The target is an S100-A1-like protein from sharks (Selachii), possibly just one domain of it: MSFELSQVNCALQTLLKVFKDAASSDNDKTTLNRKELYDLIQNQLPSIVQDDFDERFEGFYSCLEGGSNSKVNFKEFMCLLATIVVCREEQS

The starting binder is a nanobody: DVQLQESGGGLVQAGGSLRLSCAASGSIASLAIVGWWRQAPGKEREFVARIFRADGIRLADSVKGRFTISIDSAENTLALQMNRLKPEDTAVYYCFAFRQYLYWGQGTQVTVSS

This is the structural model for those sequences.
Amino acid sequence: MSFELSQVNCALQTLLKVFKDAASSDNDKTTLNRKELYDLIQNQLPSIVQDDFDERFEGFYSCLEGGSNSKVNFKEFMCLLATIVVCREEQS
Amino acid sequence: DVQLQESGGGLVQAGGSLRLSCAASGSIASLAIVGWWRQAPGKEREFVARIFRADGIRLADSVKGRFTISIDSAENTLALQMNRLKPEDTAVYYCFAFRQYLYWGQGTQVTVSS
Repeated sequence: MSFELSQVNCALQTLLKVFKDAASSDNDKTTLNRKELYDLIQNQLPSIVQDDFDERFEGFYSCLEGGSNSKVNFKEFMCLLATIVVCREEQS
Repeated sequence: DVQLQESGGGLVQAGGSLRLSCAASGSIASLAIVGWWRQAPGKEREFVARIFRADGIRLADSVKGRFTISIDSAENTLALQMNRLKPEDTAVYYCFAFRQYLYWGQGTQVTVSS
């Protein structure tokens, strides 16, 4: 198996595992509630936790129909990660 | 910063149609969430529709079957097609986008006369 294929597959499995571990704190292991998502970001993405993080996090939930009761599935989580990466690249 | 500018509002008779557009200063396709909220006089803001790019479209129950939300990648705009309009749809319509912050447009007035 080529190094490149192994690297991407490993990263995808790691992201899936991280998501599942964070989601397992309630009865719905396929989605992250607000607290689970907040804790995941604090533990795994500390570089985006800055002075205005709470404002940004509140902003995310403010635009959703369900507000703070909204849940995030794996596809939505991956979309948010992609947005973070693109934003950093545009600012460098 | 994402700057958003709505257009397409106006006066329309009940049963008519309007198409709202929202232009973004950056690539709209790179935004995680885009959508519309509205505010009628003396009322709190009300969710209308949004696209969460990974998981698709949601519309408020009050507009399902009448409104359609879409992204036009060639024009770099978010659109809201509003059909079979009712006087109850009268409001200022705000485009929003989420990237790392929540951004709002200035709003466009939609007035539906009976």

The site is mostly helical. It includes the target's hydrophobic F60, C63, C79, L80 and C87, the small G59, and the charged R56, K75, E76 and E90, with D52, L64 and E65 in loops. The nanobody meets it with all three CDR loops and some framework residues, numbered sequentially rather than by an antibody scheme.

All structures and outcomes here come from computation, and none has been measured. Each candidate carries one mutation in the binder and is compared with the template, meaning the best design so far.

Q: Does I33V, in CDR1, strengthen predicted binding to the target?

A: Yes, predicted binding strengthens. Isoleucine lies against target F60 and C63, while valine, one carbon smaller, keeps only C63. Elsewhere, binder R50 and R58 both form new salt bridges with target E65. The smaller side chain may let the nanobody settle in a way that brings these charges together. This candidate becomes the template.

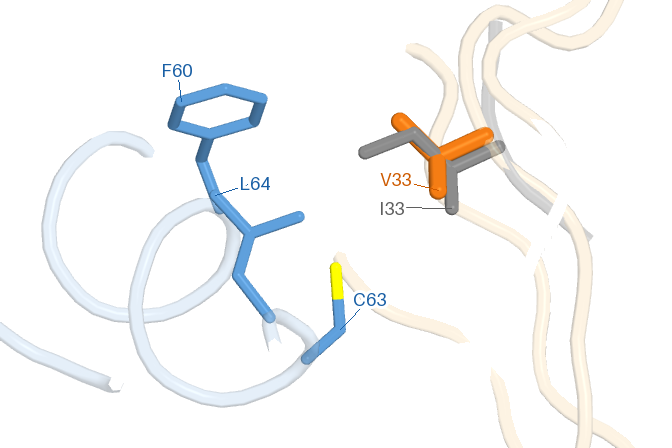
I33V beside target F60, C63 and L64, with the old side chain gray, the new one orange and target residues blue. Here and below, any dashes link polar atoms that lie close in one sampled model; only those that persist from model to model count as bonds in the text.

Q: Would you expect F52I, in CDR2, to make a better or a worse binder?

A: A much worse one, by prediction. In the starting design, this phenylalanine spans target F60, E76, C79 and L80. With isoleucine, no reliable placement of the binder emerges. A short, branched side chain probably cannot cover the surface that a flat ring does, even though both are hydrophobic.

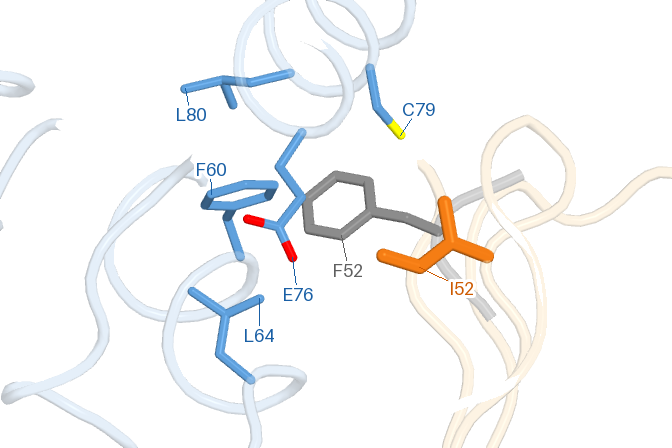
F52I with target F60, L64, E76, C79 and L80.

Q: Could D55W, also in CDR2, boost the predicted affinity?

A: No, it likely reduces affinity sharply. The template's aspartate rests against target K75 and forms a salt bridge with it. Tryptophan removes the negative charge and adds a great deal of bulk, and the modelled complex becomes uncertain. Either change could be responsible.

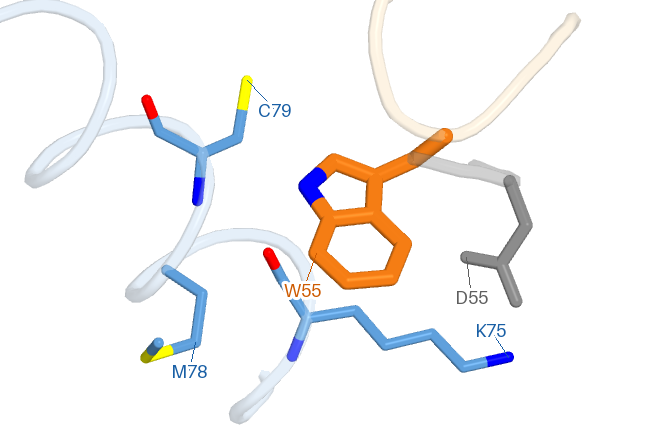
D55W near target K75, M78 and C79.

Q: Does A32L, in CDR1, tighten the modelled binding?

A: Yes, modelled binding tightens. Alanine touches only target T83, whereas leucine reaches target F60, C79 and L80. Binder F52 gives up its contacts with C79 and L80, and binder F98 gains one with target R56. Leucine appears to fill a hydrophobic patch that alanine is too short to reach. The template now carries I33V and A32L.

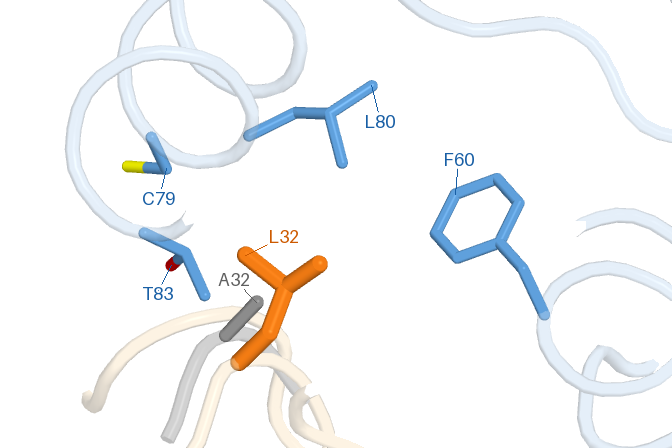
A32L among target F60, C79, L80 and T83.

Q: Is the binder predicted to be better or worse with F96W, in CDR3?

A: Worse, in the prediction. Both rings touch target C63, and binder F47 picks up target L64. However, binder W37 loses its hydrogen bond to the backbone of C63, binder L102 loses C63, and binder Q100 loses target C87. The larger ring seems to push its neighbors out of place.

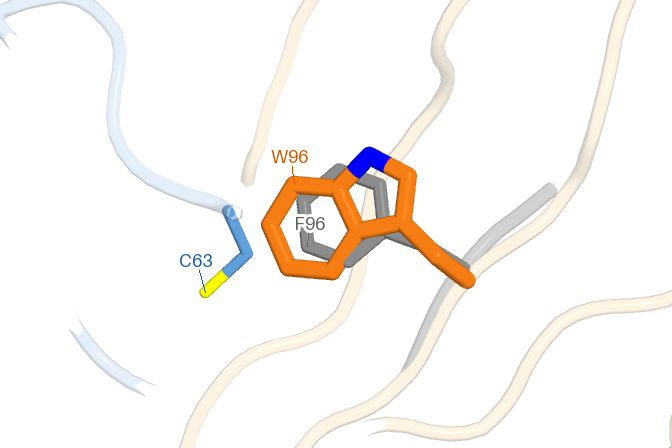
F96W next to target C63.

Q: Might R58K, in CDR2, raise the computed affinity?

A: No, affinity likely stays level. Lysine lies against target E65 and forms a salt bridge with it, just as arginine does. Either long, positive side chain appears able to serve this glutamate. The template keeps its arginine.

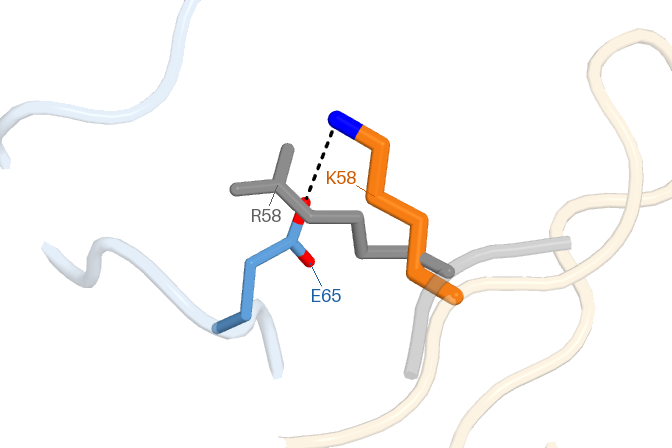
R58K next to target E65.

Q: Does R50P, in CDR2, make predicted binding stronger?

A: No, predicted binding gets far weaker. The arginine forms a salt bridge with target E65, and the proline candidate has no dependable bound arrangement. Proline removes the charge, but it also restricts the backbone and lacks an amide hydrogen, so distortion of the nanobody may contribute too.

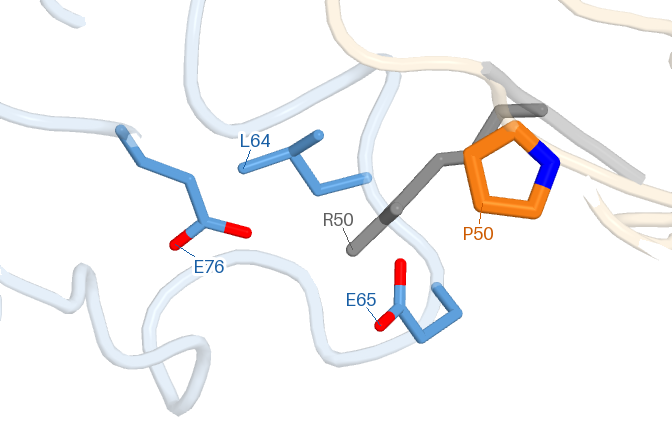
R50P, laid onto the earlier design's pose, with target L64, E65 and E76.

Q: How would you expect Y101P, in CDR3, to leave the binder: better or worse?

A: Far worse, according to the prediction. Tyrosine makes a hydrogen bond to target D52 and leans on both D52 and target R56. With proline, the binder cannot be placed with confidence. Losing the aromatic ring and constraining the loop are both plausible causes.

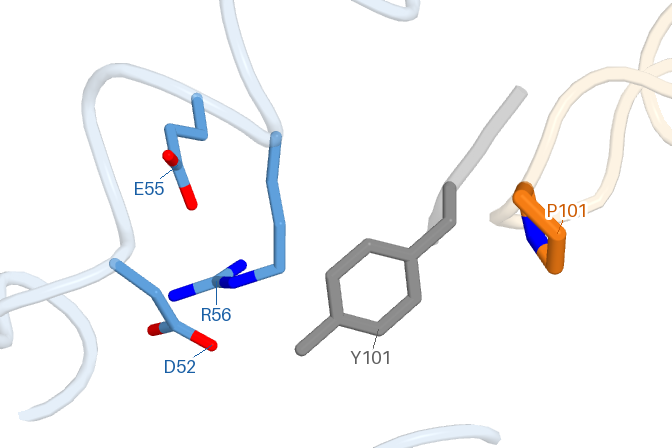
Y101P near target D52, E55 and R56.

Q: Could R58L, in CDR2, lift the modelled affinity?

A: No, it likely lowers affinity. Leucine still touches target E65 but cannot form the salt bridge. Binder W37 and L102 also lose hold of target C63, including W37's hydrogen bond. In exchange, binder F98 reaches C63 and binder A54 gains a backbone hydrogen bond with target K75. Since lysine is tolerated here and leucine falls short, positive charge seems to be what matters.

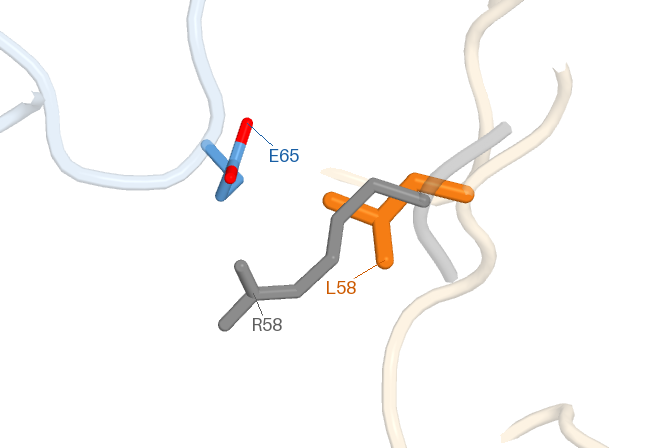
R58L next to target E65.

Q: Does F52M, in CDR2, strengthen binding in the model?

A: No, modelled binding gets weaker. Methionine touches target F60 and E76, as the template's phenylalanine does, so the contacts alone do not explain the drop. A flexible chain may fill the space less well than a rigid ring, while perhaps adapting better than branched isoleucine.

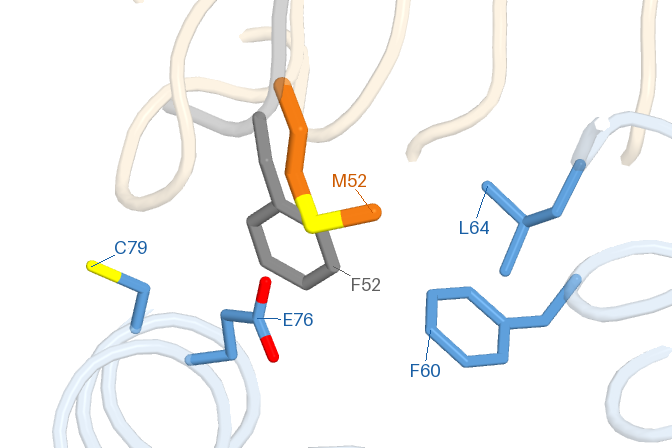
F52M with target F60, L64, E76 and C79.

Q: Does the prediction make F98L, in CDR3, a better or a worse binder?

A: A far worse binder is predicted. Phenylalanine lies across target R56, G59 and F60. Leucine keeps F60 and picks up target C63, but loses R56 and G59. Glycine leaves a flat opening on a helix, and a broad ring probably covers it better than a branched side chain.

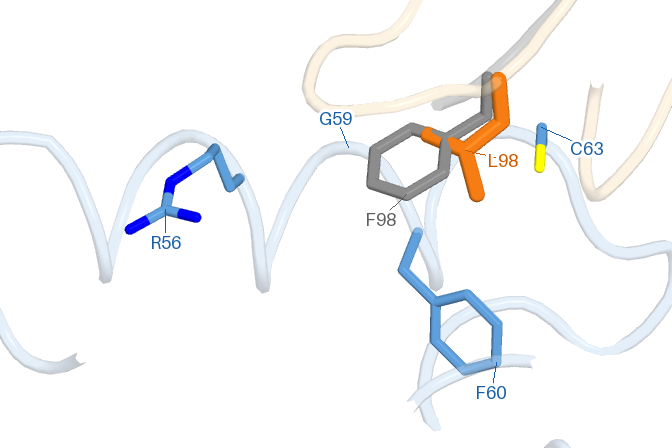
F98L with target R56, G59, F60 and C63.

Q: Could V33A, in CDR1, boost the computed affinity?

A: No, affinity likely falls steeply. In the current template, valine nestles against target C63 and L64. With alanine, no convincing complex is modelled. Together with the isoleucine result, this suggests a narrow size preference: isoleucine is too large, and alanine leaves a gap.

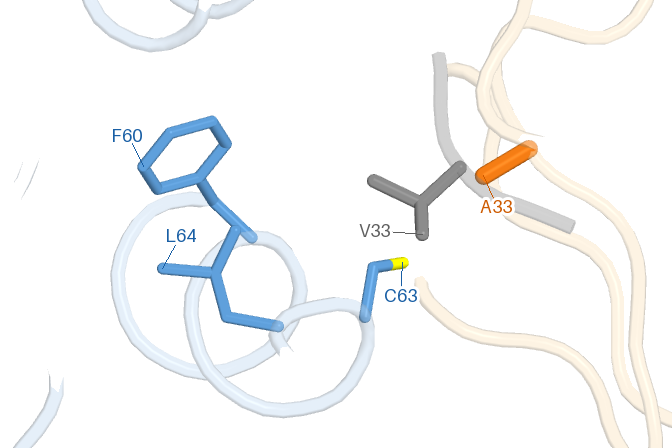
V33A beside target F60, C63 and L64.

Q: Does R53G, in CDR2, strengthen the expected binding?

A: Yes, binding is expected to strengthen. Arginine touches target C79 and makes a hydrogen bond to target T83, whereas glycine only grazes C79. Meanwhile, binder F52 gains a contact with target L64. Removing the side chain may relieve crowding or let the loop bend more favorably, outweighing the lost hydrogen bond. R53G joins I33V and A32L in the template.

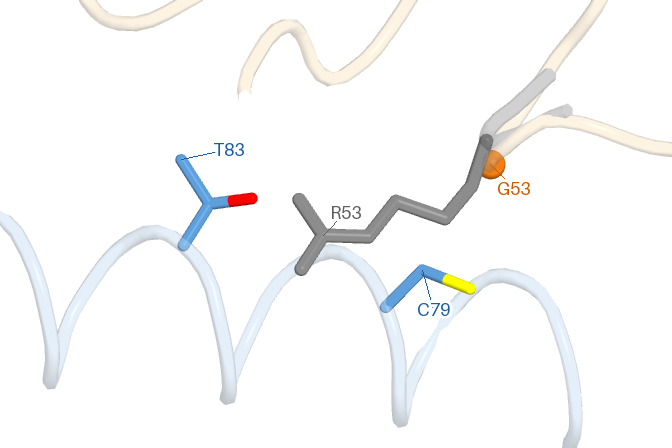
R53G near target C79 and T83.

Q: Would G53A, at the same position, give a better or a worse predicted binder?

A: A worse one, as modelled. Alanine makes fuller contact with target C79, but binder R50 loses a salt bridge that it makes with target E76 in the template. Glycine outdoes both arginine and alanine, which suggests that the loop benefits from the space or backbone freedom that glycine allows.

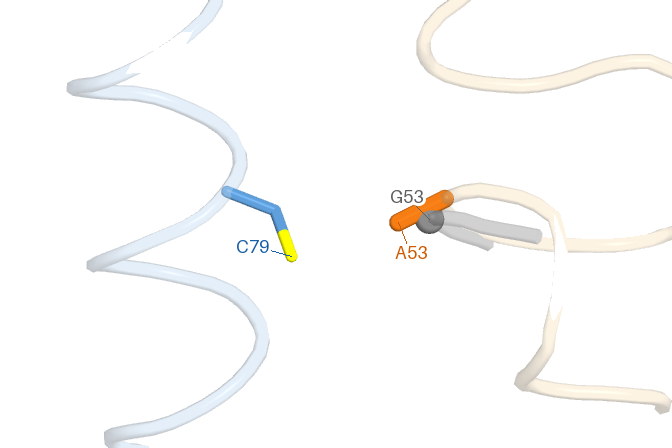
G53A next to target C79.

Q: Might Y101H, in CDR3, increase the predicted affinity?

A: No, affinity likely stays about where it is. Histidine remains against target R56 but gives up tyrosine's contact and hydrogen bond with target D52. That bond therefore looks dispensable, and proline's poor showing more likely reflects the missing aromatic ring or a constrained backbone. The template keeps tyrosine.

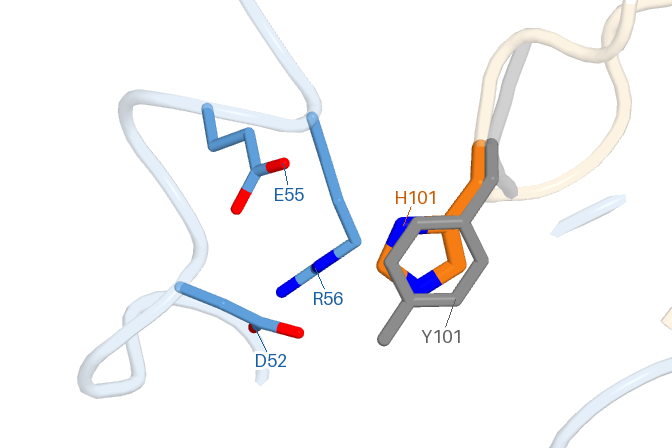
Y101H near target D52, E55 and R56.

Q: Does F98H, in CDR3, make modelled binding tighter?

A: No, modelled binding weakens. Histidine stays on target F60 and adds a hydrogen bond to its backbone, but like leucine it loses target R56 and G59. The new bond apparently cannot make up for the coverage of a larger, less polar ring.

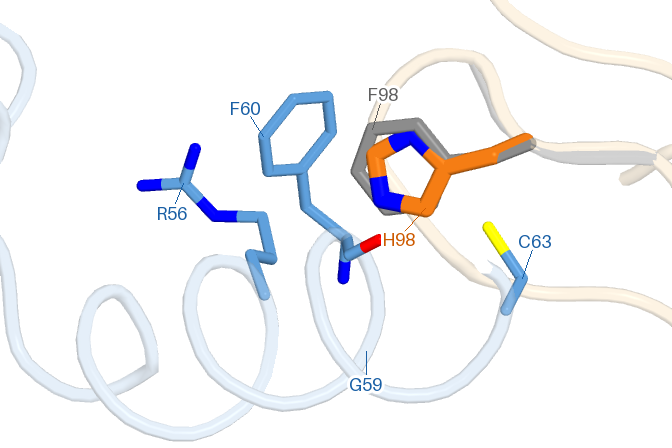
F98H with target R56, G59, F60 and C63.

Q: Would you predict a better or a worse binder from F52H, in CDR2?

A: The prediction is a much worse binder. Histidine keeps target F60 and E76 but loses target L64, while binder V33 gains a contact with F60. A ring alone is apparently not enough, and this one may be too small and polar for its largely hydrophobic surroundings.

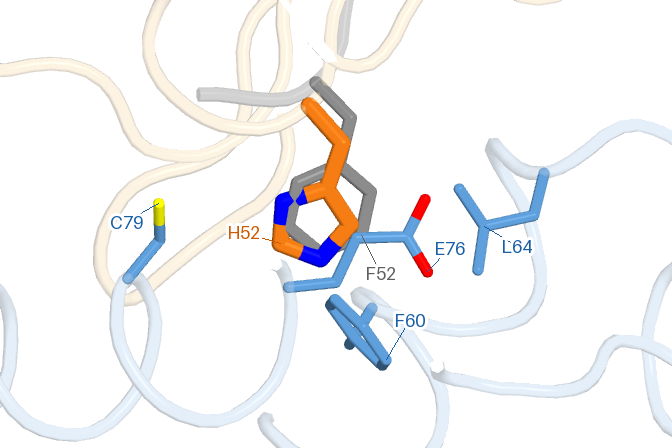
F52H with target F60, L64, E76 and C79.

Q: Could F52Y, at the same position, boost the modelled affinity?

A: No, affinity likely holds level. Tyrosine keeps target F60 and E76, trades target L64 for C79, and adds a hydrogen bond to the backbone of E76. It is the only replacement tried here that matches phenylalanine, which points to their shared six-membered ring as the key feature. The template keeps phenylalanine.

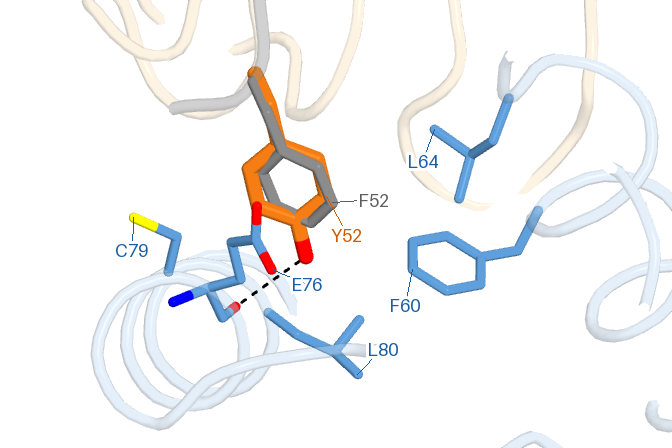
F52Y with target F60, L64, E76, C79 and L80.

Q: Does F98L strengthen predicted binding now that the template carries R53G?

A: No, predicted binding gets weaker, though less severely than on the earlier template. Leucine again touches target F60 and C63 while giving up target R56 and G59. The repeat supports the idea that this stretch of helix suits phenylalanine's broad face.

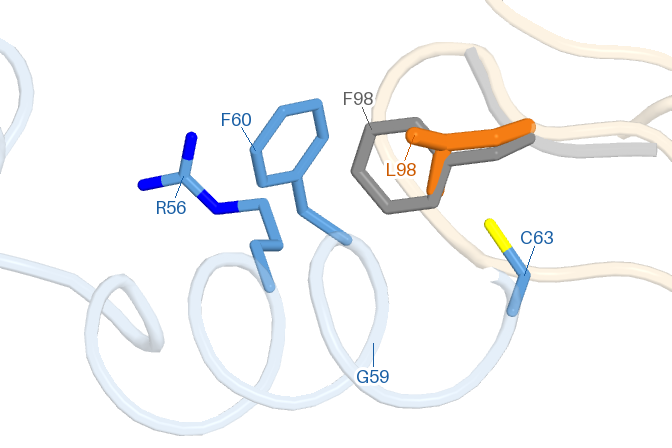
F98L with target R56, G59, F60 and C63.

The best design overall carries A32L, I33V and R53G. It is predicted to bind far better than the starting nanobody, and its interface is modelled with confidence.

Its sequence is: DVQLQESGGGLVQAGGSLRLSCAASGSIASLLVVGWWRQAPGKEREFVARIFGADGIRLADSVKGRFTISIDSAENTLALQMNRLKPEDTAVYYCFAFRQYLYWGQGTQVTVSS

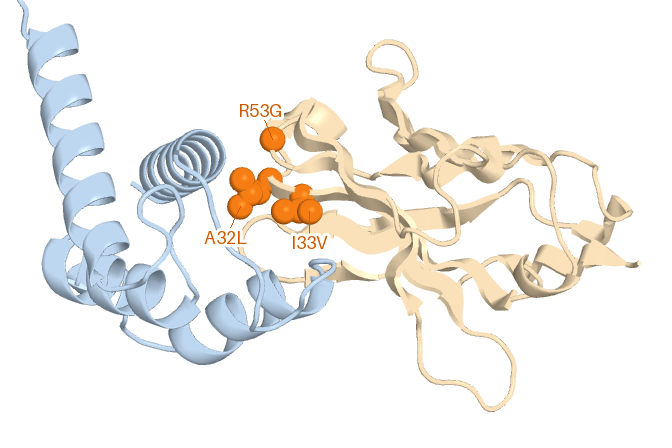
The whole final complex, with the target pale blue, the binder pale orange and side chains that differ from the start as orange spheres.

For this target, the predictions favor closely fitted hydrophobic side chains around its F60 and C63. Leucine at binder position 32 reaches target F60, C79 and L80, and valine at 33 fits against target C63 and L64. Position 52 prefers phenylalanine or tyrosine, and 98 prefers phenylalanine over target R56, G59 and F60. Phenylalanine at 96 shares target C63 with binder W37 and L102, and glycine suits 53.

Around this core, the predictions favor complementary charges: binder R50 with target E65 and E76, arginine or lysine at binder 58 with E65, and binder D55 with target K75. Binder R99 also pairs with target E90, although no candidate tests it. Position 101 accepts tyrosine or histidine against target R56.

The predictions discourage proline at 50 or 101, tryptophan at 55 or 96, leucine at 58, alanine at 33 or 53, and smaller or non-aromatic replacements at 52 and 98. An added hydrogen bond brings no predicted gain at 52 or 98, where the shape of the side chain appears to count for more.